# Refining a minibinder against a flavodoxin-like protein

The starting design was a helical minibinder of 75 residues, set against a flavodoxin-like domain-containing protein from Thermodesulfobacteriota.

Target sequence: MKVLVTYFSQSGNTEKIAKAIYEEAAKAHTAELKKLEDVSPDEAAGYDVLFIGSPLHSANLAAPVKECLGALKPAAGRKMALFITHFAPAYPGQEMDEFAEPAKAACEKNGMEYKGCFDCQGYLADALHEMVKNKIGLDDEAWAGMVEQMTGRPNGEDEANAQAFAKTVLD

Starting design: SKEEILEKLAKDFGPEAELAIEIVSSVLFGEEPPKEVTEEQLKSANRVISEGDLPPEVKKEAYKILFVVIERNVL

Computed backbone of the complex, before any changes:
Amino acid sequence: MKVLVTYFSQSGNTEKIAKAIYEEAAKAHTAELKKLEDVSPDEAAGYDVLFIGSPLHSANLAAPVKECLGALKPAAGRKMALFITHFAPAYPGQEMDEFAEPAKAACEKNGMEYKGCFDCQGYLADALHEMVKNKIGLDDEAWAGMVEQMTGRPNGEDEANAQAFAKTVLD
Amino acid sequence: SKEEILEKLAKDFGPEAELAIEIVSSVLFGEEPPKEVTEEQLKSANRVISEGDLPPEVKKEAYKILFVVIERNVL
Repeated sequence: MKVLVTYFSQSGNTEKIAKAIYEEAAKAHTAELKKLEDVSPDEAAGYDVLFIGSPLHSANLAAPVKECLGALKPAAGRKMALFITHFAPAYPGQEMDEFAEPAKAACEKNGMEYKGCFDCQGYLADALHEMVKNKIGLDDEAWAGMVEQMTGRPNGEDEANAQAFAKTVLD
Repeated sequence: SKEEILEKLAKDFGPEAELAIEIVSSVLFGEEPPKEVTEEQLKSANRVISEGDLPPEVKKEAYKILFVVIERNVL
């Protein structure tokens, strides 16, 4: 199969997962890894399987990702999977389904099979820590606990889980 | 009991416990976490969860839900 792994990433979390998915897909398929800004809707429609990655921004997929999904061309019988990185350790499964709704809608509109969503925790860039801590008034202990939870994420286990998800989508 | 945990927070902290009670209720009963909150509510919830008389496992899970609420409303 011809596989595209495309993503929007500003702090590198989503990019790290995109690379892991690409490495898995490339083992048995013709795979490409591209930043979302380098992919047109016409180009995306030429792939058998699309993996589309986004961070969470303000309880949504990133705006460029939502725009891409809304602009997709008809691609009957082709497959799409979503991957999301976020800062909280976990989201309730129902909330993740809500975040995935634009991808499900794009698949329905364009005749594509939606294969599901992978998600995992990432790391909030160090430069943003003081701003976020002060804005919400967290004490030092609570903030340190939150930082500890996200430190090193996405990690090797997250990458392996993303690869297992990719195998399921490509099987 | 789960209800006694929530009642104690309300008794000990009064109205400022409102968001913390919603968060702890989400942990105890599997309810959806609160979605839209103010920064003032977040500051109060952090203090109540930190200082409140909560079982350690409930407090740990409450911080995970607090992080979800922070991400939705701040990040």

All structures here were computed, and every outcome is a prediction drawn from a modelled interface rather than a measurement.

The binder's fourth helix supplied most of the interface. Its Phe67 and Glu71 met the target loop running from Phe87 to Tyr91, while its Leu66, Ile70 and Val74 lay along a nonpolar surface that included target Ile136 and Met146. The third helix approached target Lys135 through Leu138. To one side, binder Lys35 and Arg72 formed salt bridges with an acidic patch, at target Glu98 and Glu95 respectively.

## The end of the fourth helix

The E71R variant was a poorer predicted binder than the starting design. Binder Glu71 had rested against target His86, Phe87 and Tyr91, forming hydrogen bonds with the backbone of Phe87 and Ala88 and with Tyr91. A carboxylate can accept hydrogen bonds from backbone NH groups, whereas arginine is a longer, positively charged donor. That mismatch probably explains the result, although the variant could not be placed reliably on the target.

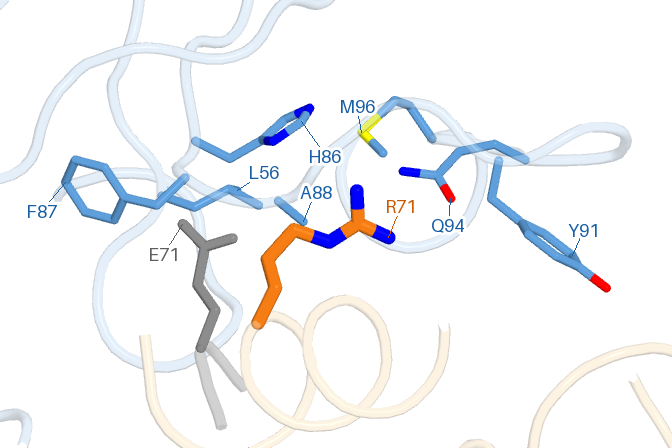
E71R is shown with the old side chain in gray, the new one in orange, and target residues including His86, Phe87, Ala88 and Tyr91 in blue. Throughout, dashed lines are the polar contacts of just the one model drawn; the discussion ignores those that don't recur across predictions.

With I70S, one position earlier, the modelled interaction got weaker. Binder Ile70 had touched both Ile136 and Met146 of the target. No dependable arrangement emerged for the variant, but a small, polar serine would presumably cover these nonpolar side chains less well.

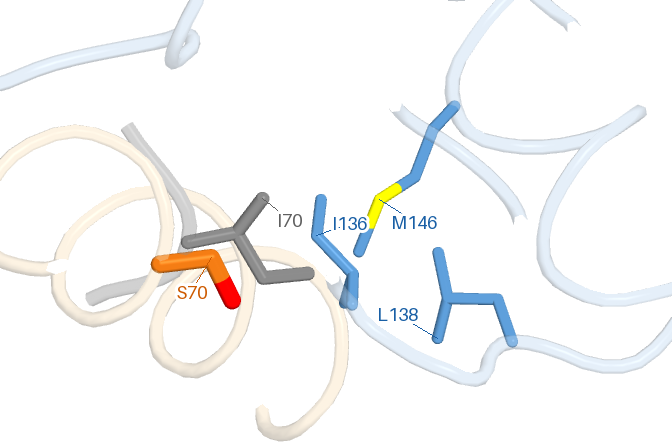
I70S appears beside target Ile136, Leu138 and Met146.

L75A, at the binder's C terminus, was expected to reduce affinity. The leucine had reached from just beyond the helix to target Phe87 and Val132. A methyl group may be too short to do the same, though the variant's position on the target was uncertain.

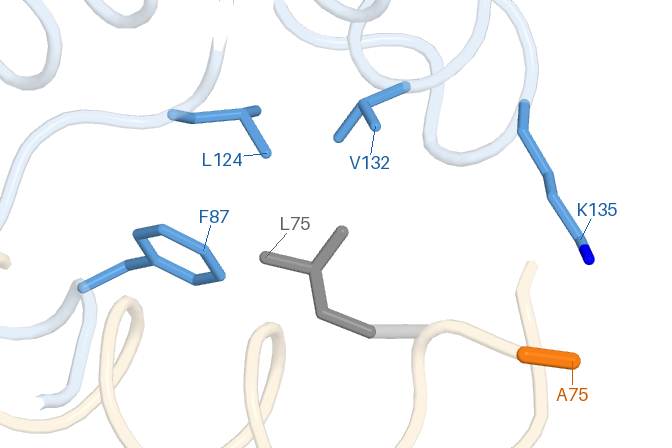
L75A is laid onto the earlier design's pose, near target Phe87, Leu124, Val132 and Lys135.

V74L, at the end of the helix, made the modelled interaction much stronger. Binder Val74 had touched target Lys135 and Ile136, while the leucine touched only Ile136. On the third helix, binder Asn46 gained a contact with target Ile136 and a hydrogen bond to its backbone, and binder Lys43 met target Lys135. Meanwhile, binder Glu39 lost its salt bridge to that lysine, and binder Ile70 drew away from target Met146.

Leucine reaches farther than valine and is generally more comfortable in a helix, so it may have helped both helices settle around target Ile136. V74L was carried forward as the best design so far.

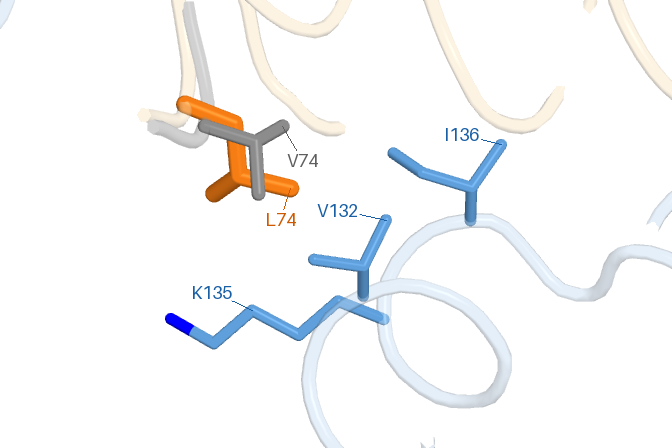
V74L is shown with target Val132, Lys135 and Ile136.

## The N terminus and the third helix

S1G left predicted binding about the same as that of the V74L design. Neither serine nor glycine at the binder's N terminus made a lasting contact with the target, which fits the neutral result. The change was not kept.

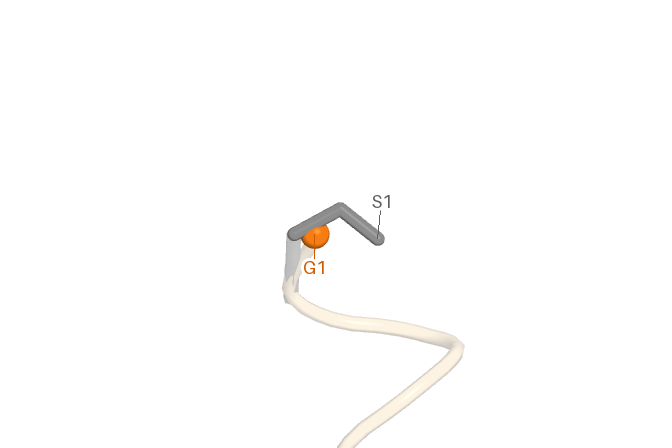
S1G is shown with no target residue near enough to draw.

L42R, in the third helix, was expected to give a much weaker binder. Leu42 had been one of several binder side chains gathered around target Ile136. Arginine would bring a charge to this nonpolar spot, where shedding its water is likely to be costly. The calculation offered no trustworthy structure in which to check that idea.

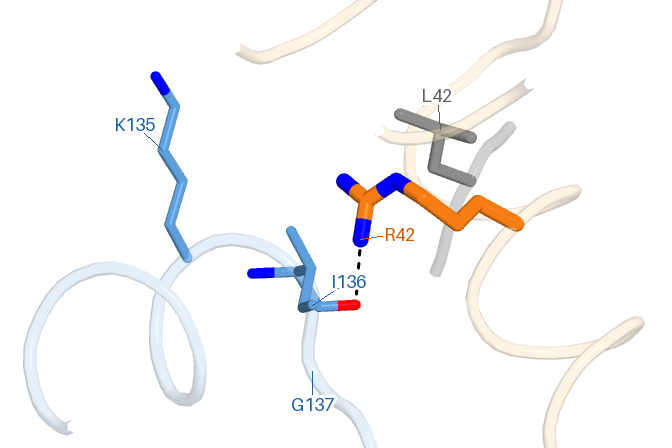
L42R is seen near target Lys135, Ile136 and Gly137.

## Along the binding face of the helices

The combination K64M/I70V/R72N was strongly disfavored by the calculation. In the best design so far, binder Lys64 touched target Gln149, binder Ile70 touched target Ile136, and binder Arg72 lay against target Ala59 and Phe99 while pairing with Glu95. The changes removed two positive charges from the fourth helix and shortened a nonpolar side chain. Losing the salt bridge could have mattered, but the variant's contacts were unresolved and no single change can be blamed.

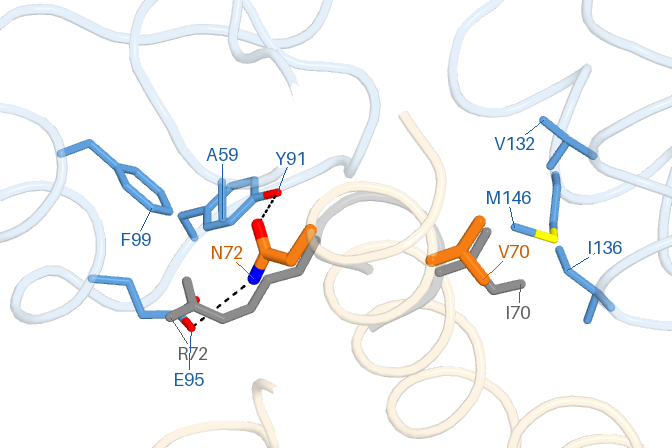
R72N and I70V appear with target residues including Ala59, Glu95, Phe99 and Ile136.

S50Y/E71L/L74I produced a far poorer predicted binder. Binder Ser50, in the third helix, had only grazed target Asp139, while binder Leu74 rested on target Ile136 and binder Glu71 held its hydrogen bonds to the target loop. A leucine side chain cannot make those bonds, so E71L is a plausible cause. With no reliable placement for the variant, the bulky tyrosine and the beta-branched isoleucine remained possible contributors too.

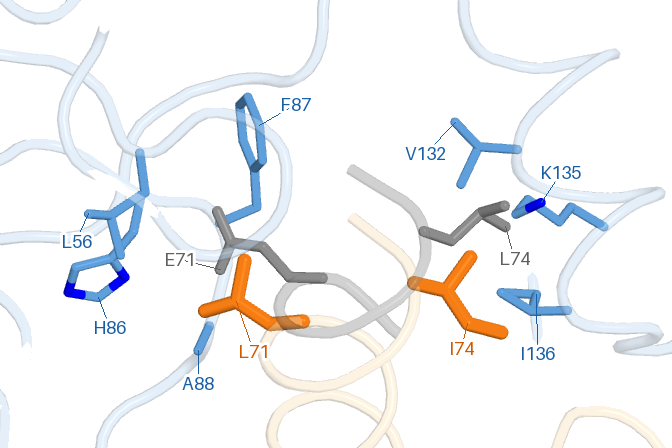
E71L and L74I are shown among target residues including His86, Phe87, Ala88 and Ile136.

For L66Y/F67Q/E71L, all in the fourth helix, the modelled interaction became much weaker. Binder Leu66 had touched target Met146, and binder Phe67 had nestled among target Phe87, Ala88, Pro89, Met146 and Met150. The variant put a polar amide in place of that ring and again removed the carboxylate of binder Glu71. Both swaps seem ill suited to their surroundings, but the complex was too uncertain to interpret, and their effects could not be separated from that of L66Y.

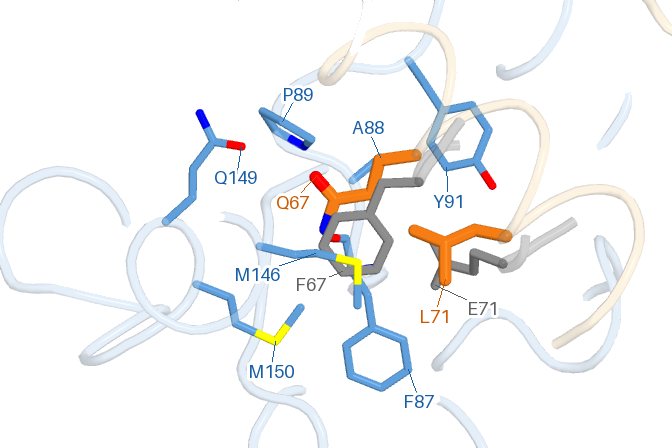
F67Q and E71L are drawn with target residues including Phe87, Pro89, Tyr91, Met146 and Met150.

## Beside the acidic patch

V69K, also in the fourth helix, was expected to enhance affinity. Binder Val69 had no consistent partner on the target, whereas the lysine formed a salt bridge with target Glu95. Binder Lys64 also gained a contact with target Pro89, although binder Lys43, Leu66 and Leu75 lost theirs with target Lys135, Met146 and Phe87, respectively. A long, positive side chain probably let an unused position benefit from the nearby negative charge. The best design so far became V69K/V74L.

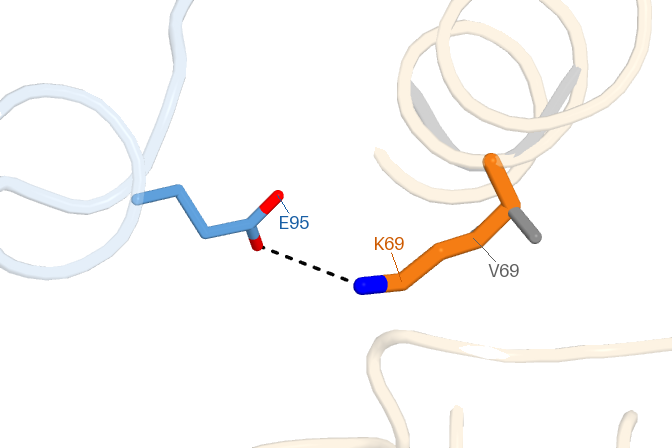
V69K is shown next to target Glu95.

## The target's loop and methionines

L42V/N46Q/F67V was expected to reduce affinity sharply. At binder position 42, valine no longer reached target Ile136. Binder Asn46 had formed hydrogen bonds with the backbone of target Ile136 and Gly137, but the longer glutamine bonded to target Asp139 instead and lay against Leu138 and Ala142. Binder Val67 kept contact with target Ala88, Pro89 and Met146 while losing Phe87 and Met150. Thinner nonpolar packing and the lost backbone bonds may both have contributed, in unknown proportions.

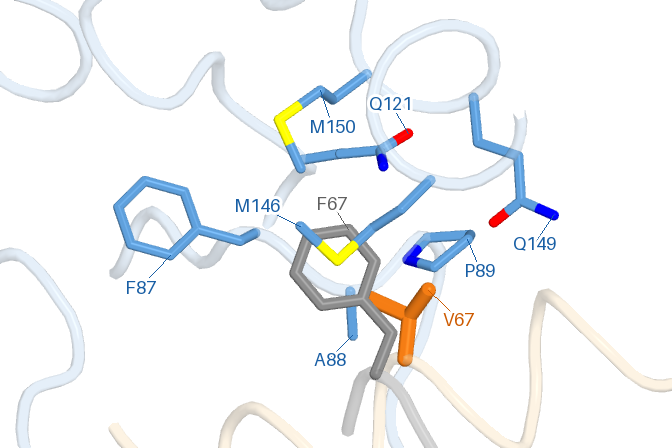
F67V appears with target residues including Phe87, Ala88, Pro89, Met146 and Met150.

The calculation strongly disfavored E71W. The tryptophan kept a hydrogen bond to the backbone of target Phe87 and spread onto target Leu124, Met146 and Met150, but the bonds to target Ala88 and Tyr91 disappeared. Binder Phe67 also lost touch with target Ala88, Pro89 and Met150. The large indole apparently competed with its neighbor while replacing only part of the glutamate's hydrogen bonding. New contacts have to be weighed against those they displace.

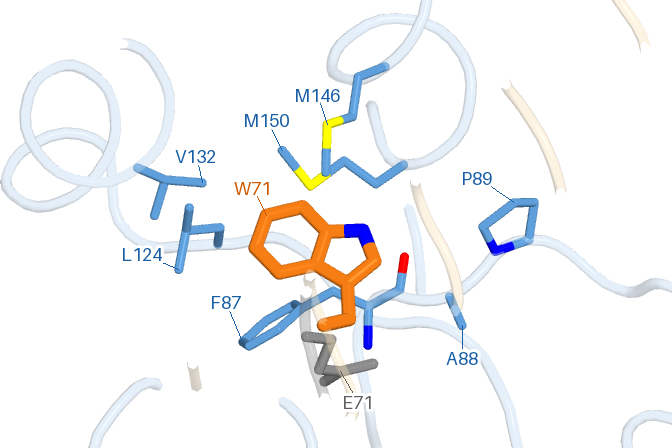
E71W is shown among target residues including Phe87, Ala88, Leu124, Met146 and Met150.

## Behind the binding face

S1G/E22A/S26A gave a better predicted binder than V69K/V74L. None of these binder positions contacted the target steadily before or after, so the contacts do not explain the gain. Alanine favors helices and might have steadied the second helix, where positions 22 and 26 sit. S1G alone had been neutral in an earlier design, which points toward the alanines without isolating either. All three changes joined the best design so far.

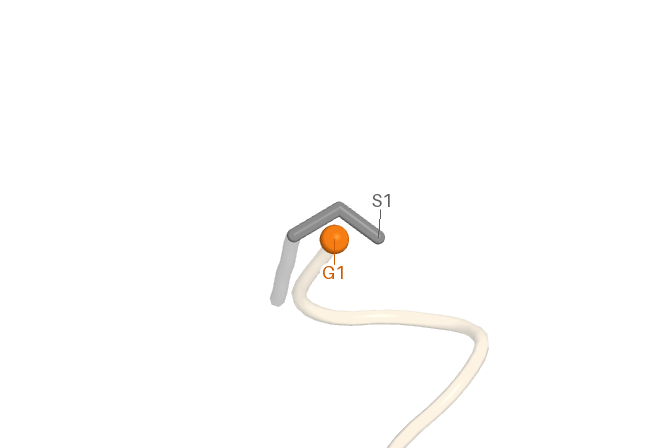
The S1G change of this variant is shown, with no target residue within drawing range.

## Around the rim of the interface

With K43L, in the third helix, the design was expected to be a weaker binder. Both lysine and leucine touched target Ile136. However, the salt bridge between binder Glu39 and target Lys135, present again in the best design so far, was lost. The binder's lysine may have helped position Glu39, one helical turn away, in a way that leucine could not.

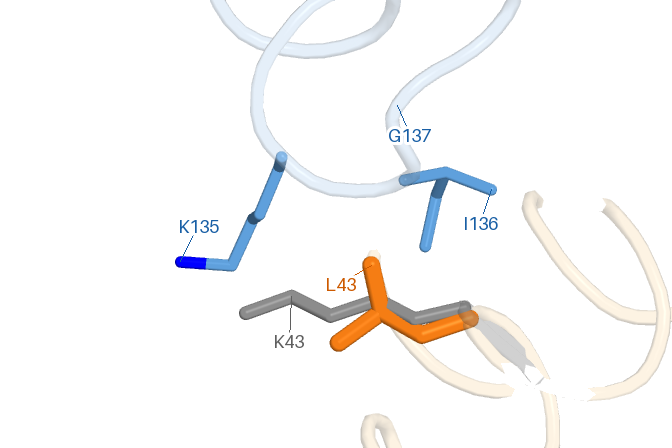
K43L is seen beside target Lys135, Ile136 and Gly137.

R72K, in the fourth helix, weakened the modelled interaction. Binder Arg72 had by now formed salt bridges with both Glu95 and Glu98 of the target, while lying against Ala59 and Phe99. Lysine kept target Glu95 and Ala59 and picked up Tyr91, but lost Glu98 and Phe99. Since the charge was unchanged, the difference probably lay in arginine's broad, flat guanidinium group, which can span two carboxylates.

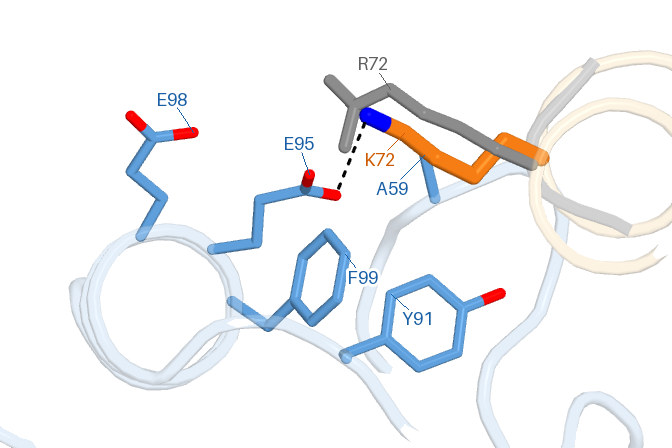
R72K is drawn with target Ala59, Tyr91, Glu95, Glu98 and Phe99.

L66Y made the design a much poorer predicted binder. Binder Leu66 had regained its contact with target Met146, but the tyrosine met target Leu138 instead, and binder Tyr63 also lost contact with that methionine. The larger, rigid ring seems to have fitted poorly here and disturbed the neighboring packing.

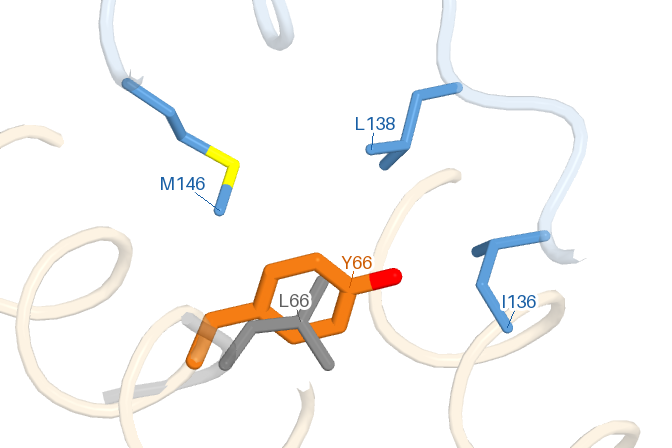
L66Y appears near target Ile136, Leu138 and Met146.

## The interface as a whole

The best design overall was S1G/E22A/S26A/V69K/V74L, which was expected to be a much stronger binder than the starting design.

Final sequence: GKEEILEKLAKDFGPEAELAIAIVSAVLFGEEPPKEVTEEQLKSANRVISEGDLPPEVKKEAYKILFVKIERNLL

Its interface was modelled with confidence and included hydrogen bonds from binder Ser50 to target Asp139 and between the backbones of binder Leu75 and target Ser58. The salt bridge first seen for binder Lys69 was not among the final contacts, so that explanation for V69K remains tentative.

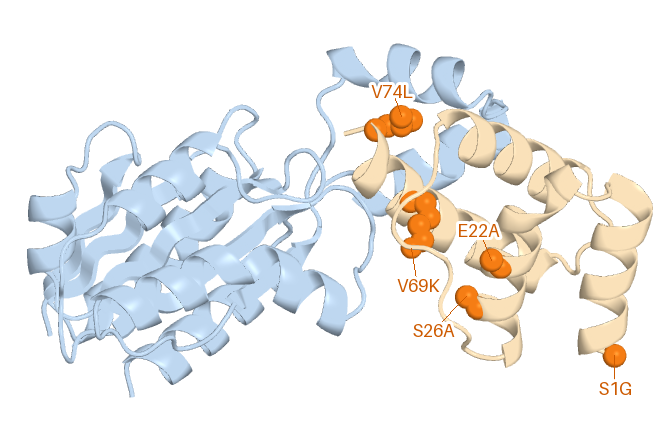
The whole final complex shows the target in pale blue and the binder in pale orange, with side chains that differ from the start as orange spheres.

Against this target, the predictions favored a hydrogen-bond acceptor surrounded by closely fitted nonpolar side chains. Glutamate at binder position 71 suited the target's Phe87, Ala88 and Tyr91 better than arginine or tryptophan did. Beside it, binder Phe67 linked that loop to target Met146 and Met150, although it was only ever replaced alongside other changes. The surface around target Val132, Ile136 and Met146 was best served by leucines at binder positions 42, 66, 74 and 75 and isoleucine at 70, with binder Asn46 bonding to the adjacent target backbone.

Toward target Glu95 and Glu98, the predictions favored positive charge, with arginine at binder position 72 and lysine at 69. They also favored keeping binder Lys43 and, as a group, the three changes away from the interface. They argued against giving up the hydrogen bonds of binder Glu71, putting short or charged side chains on the nonpolar surface, and forcing large rings into binder positions 66 or 71.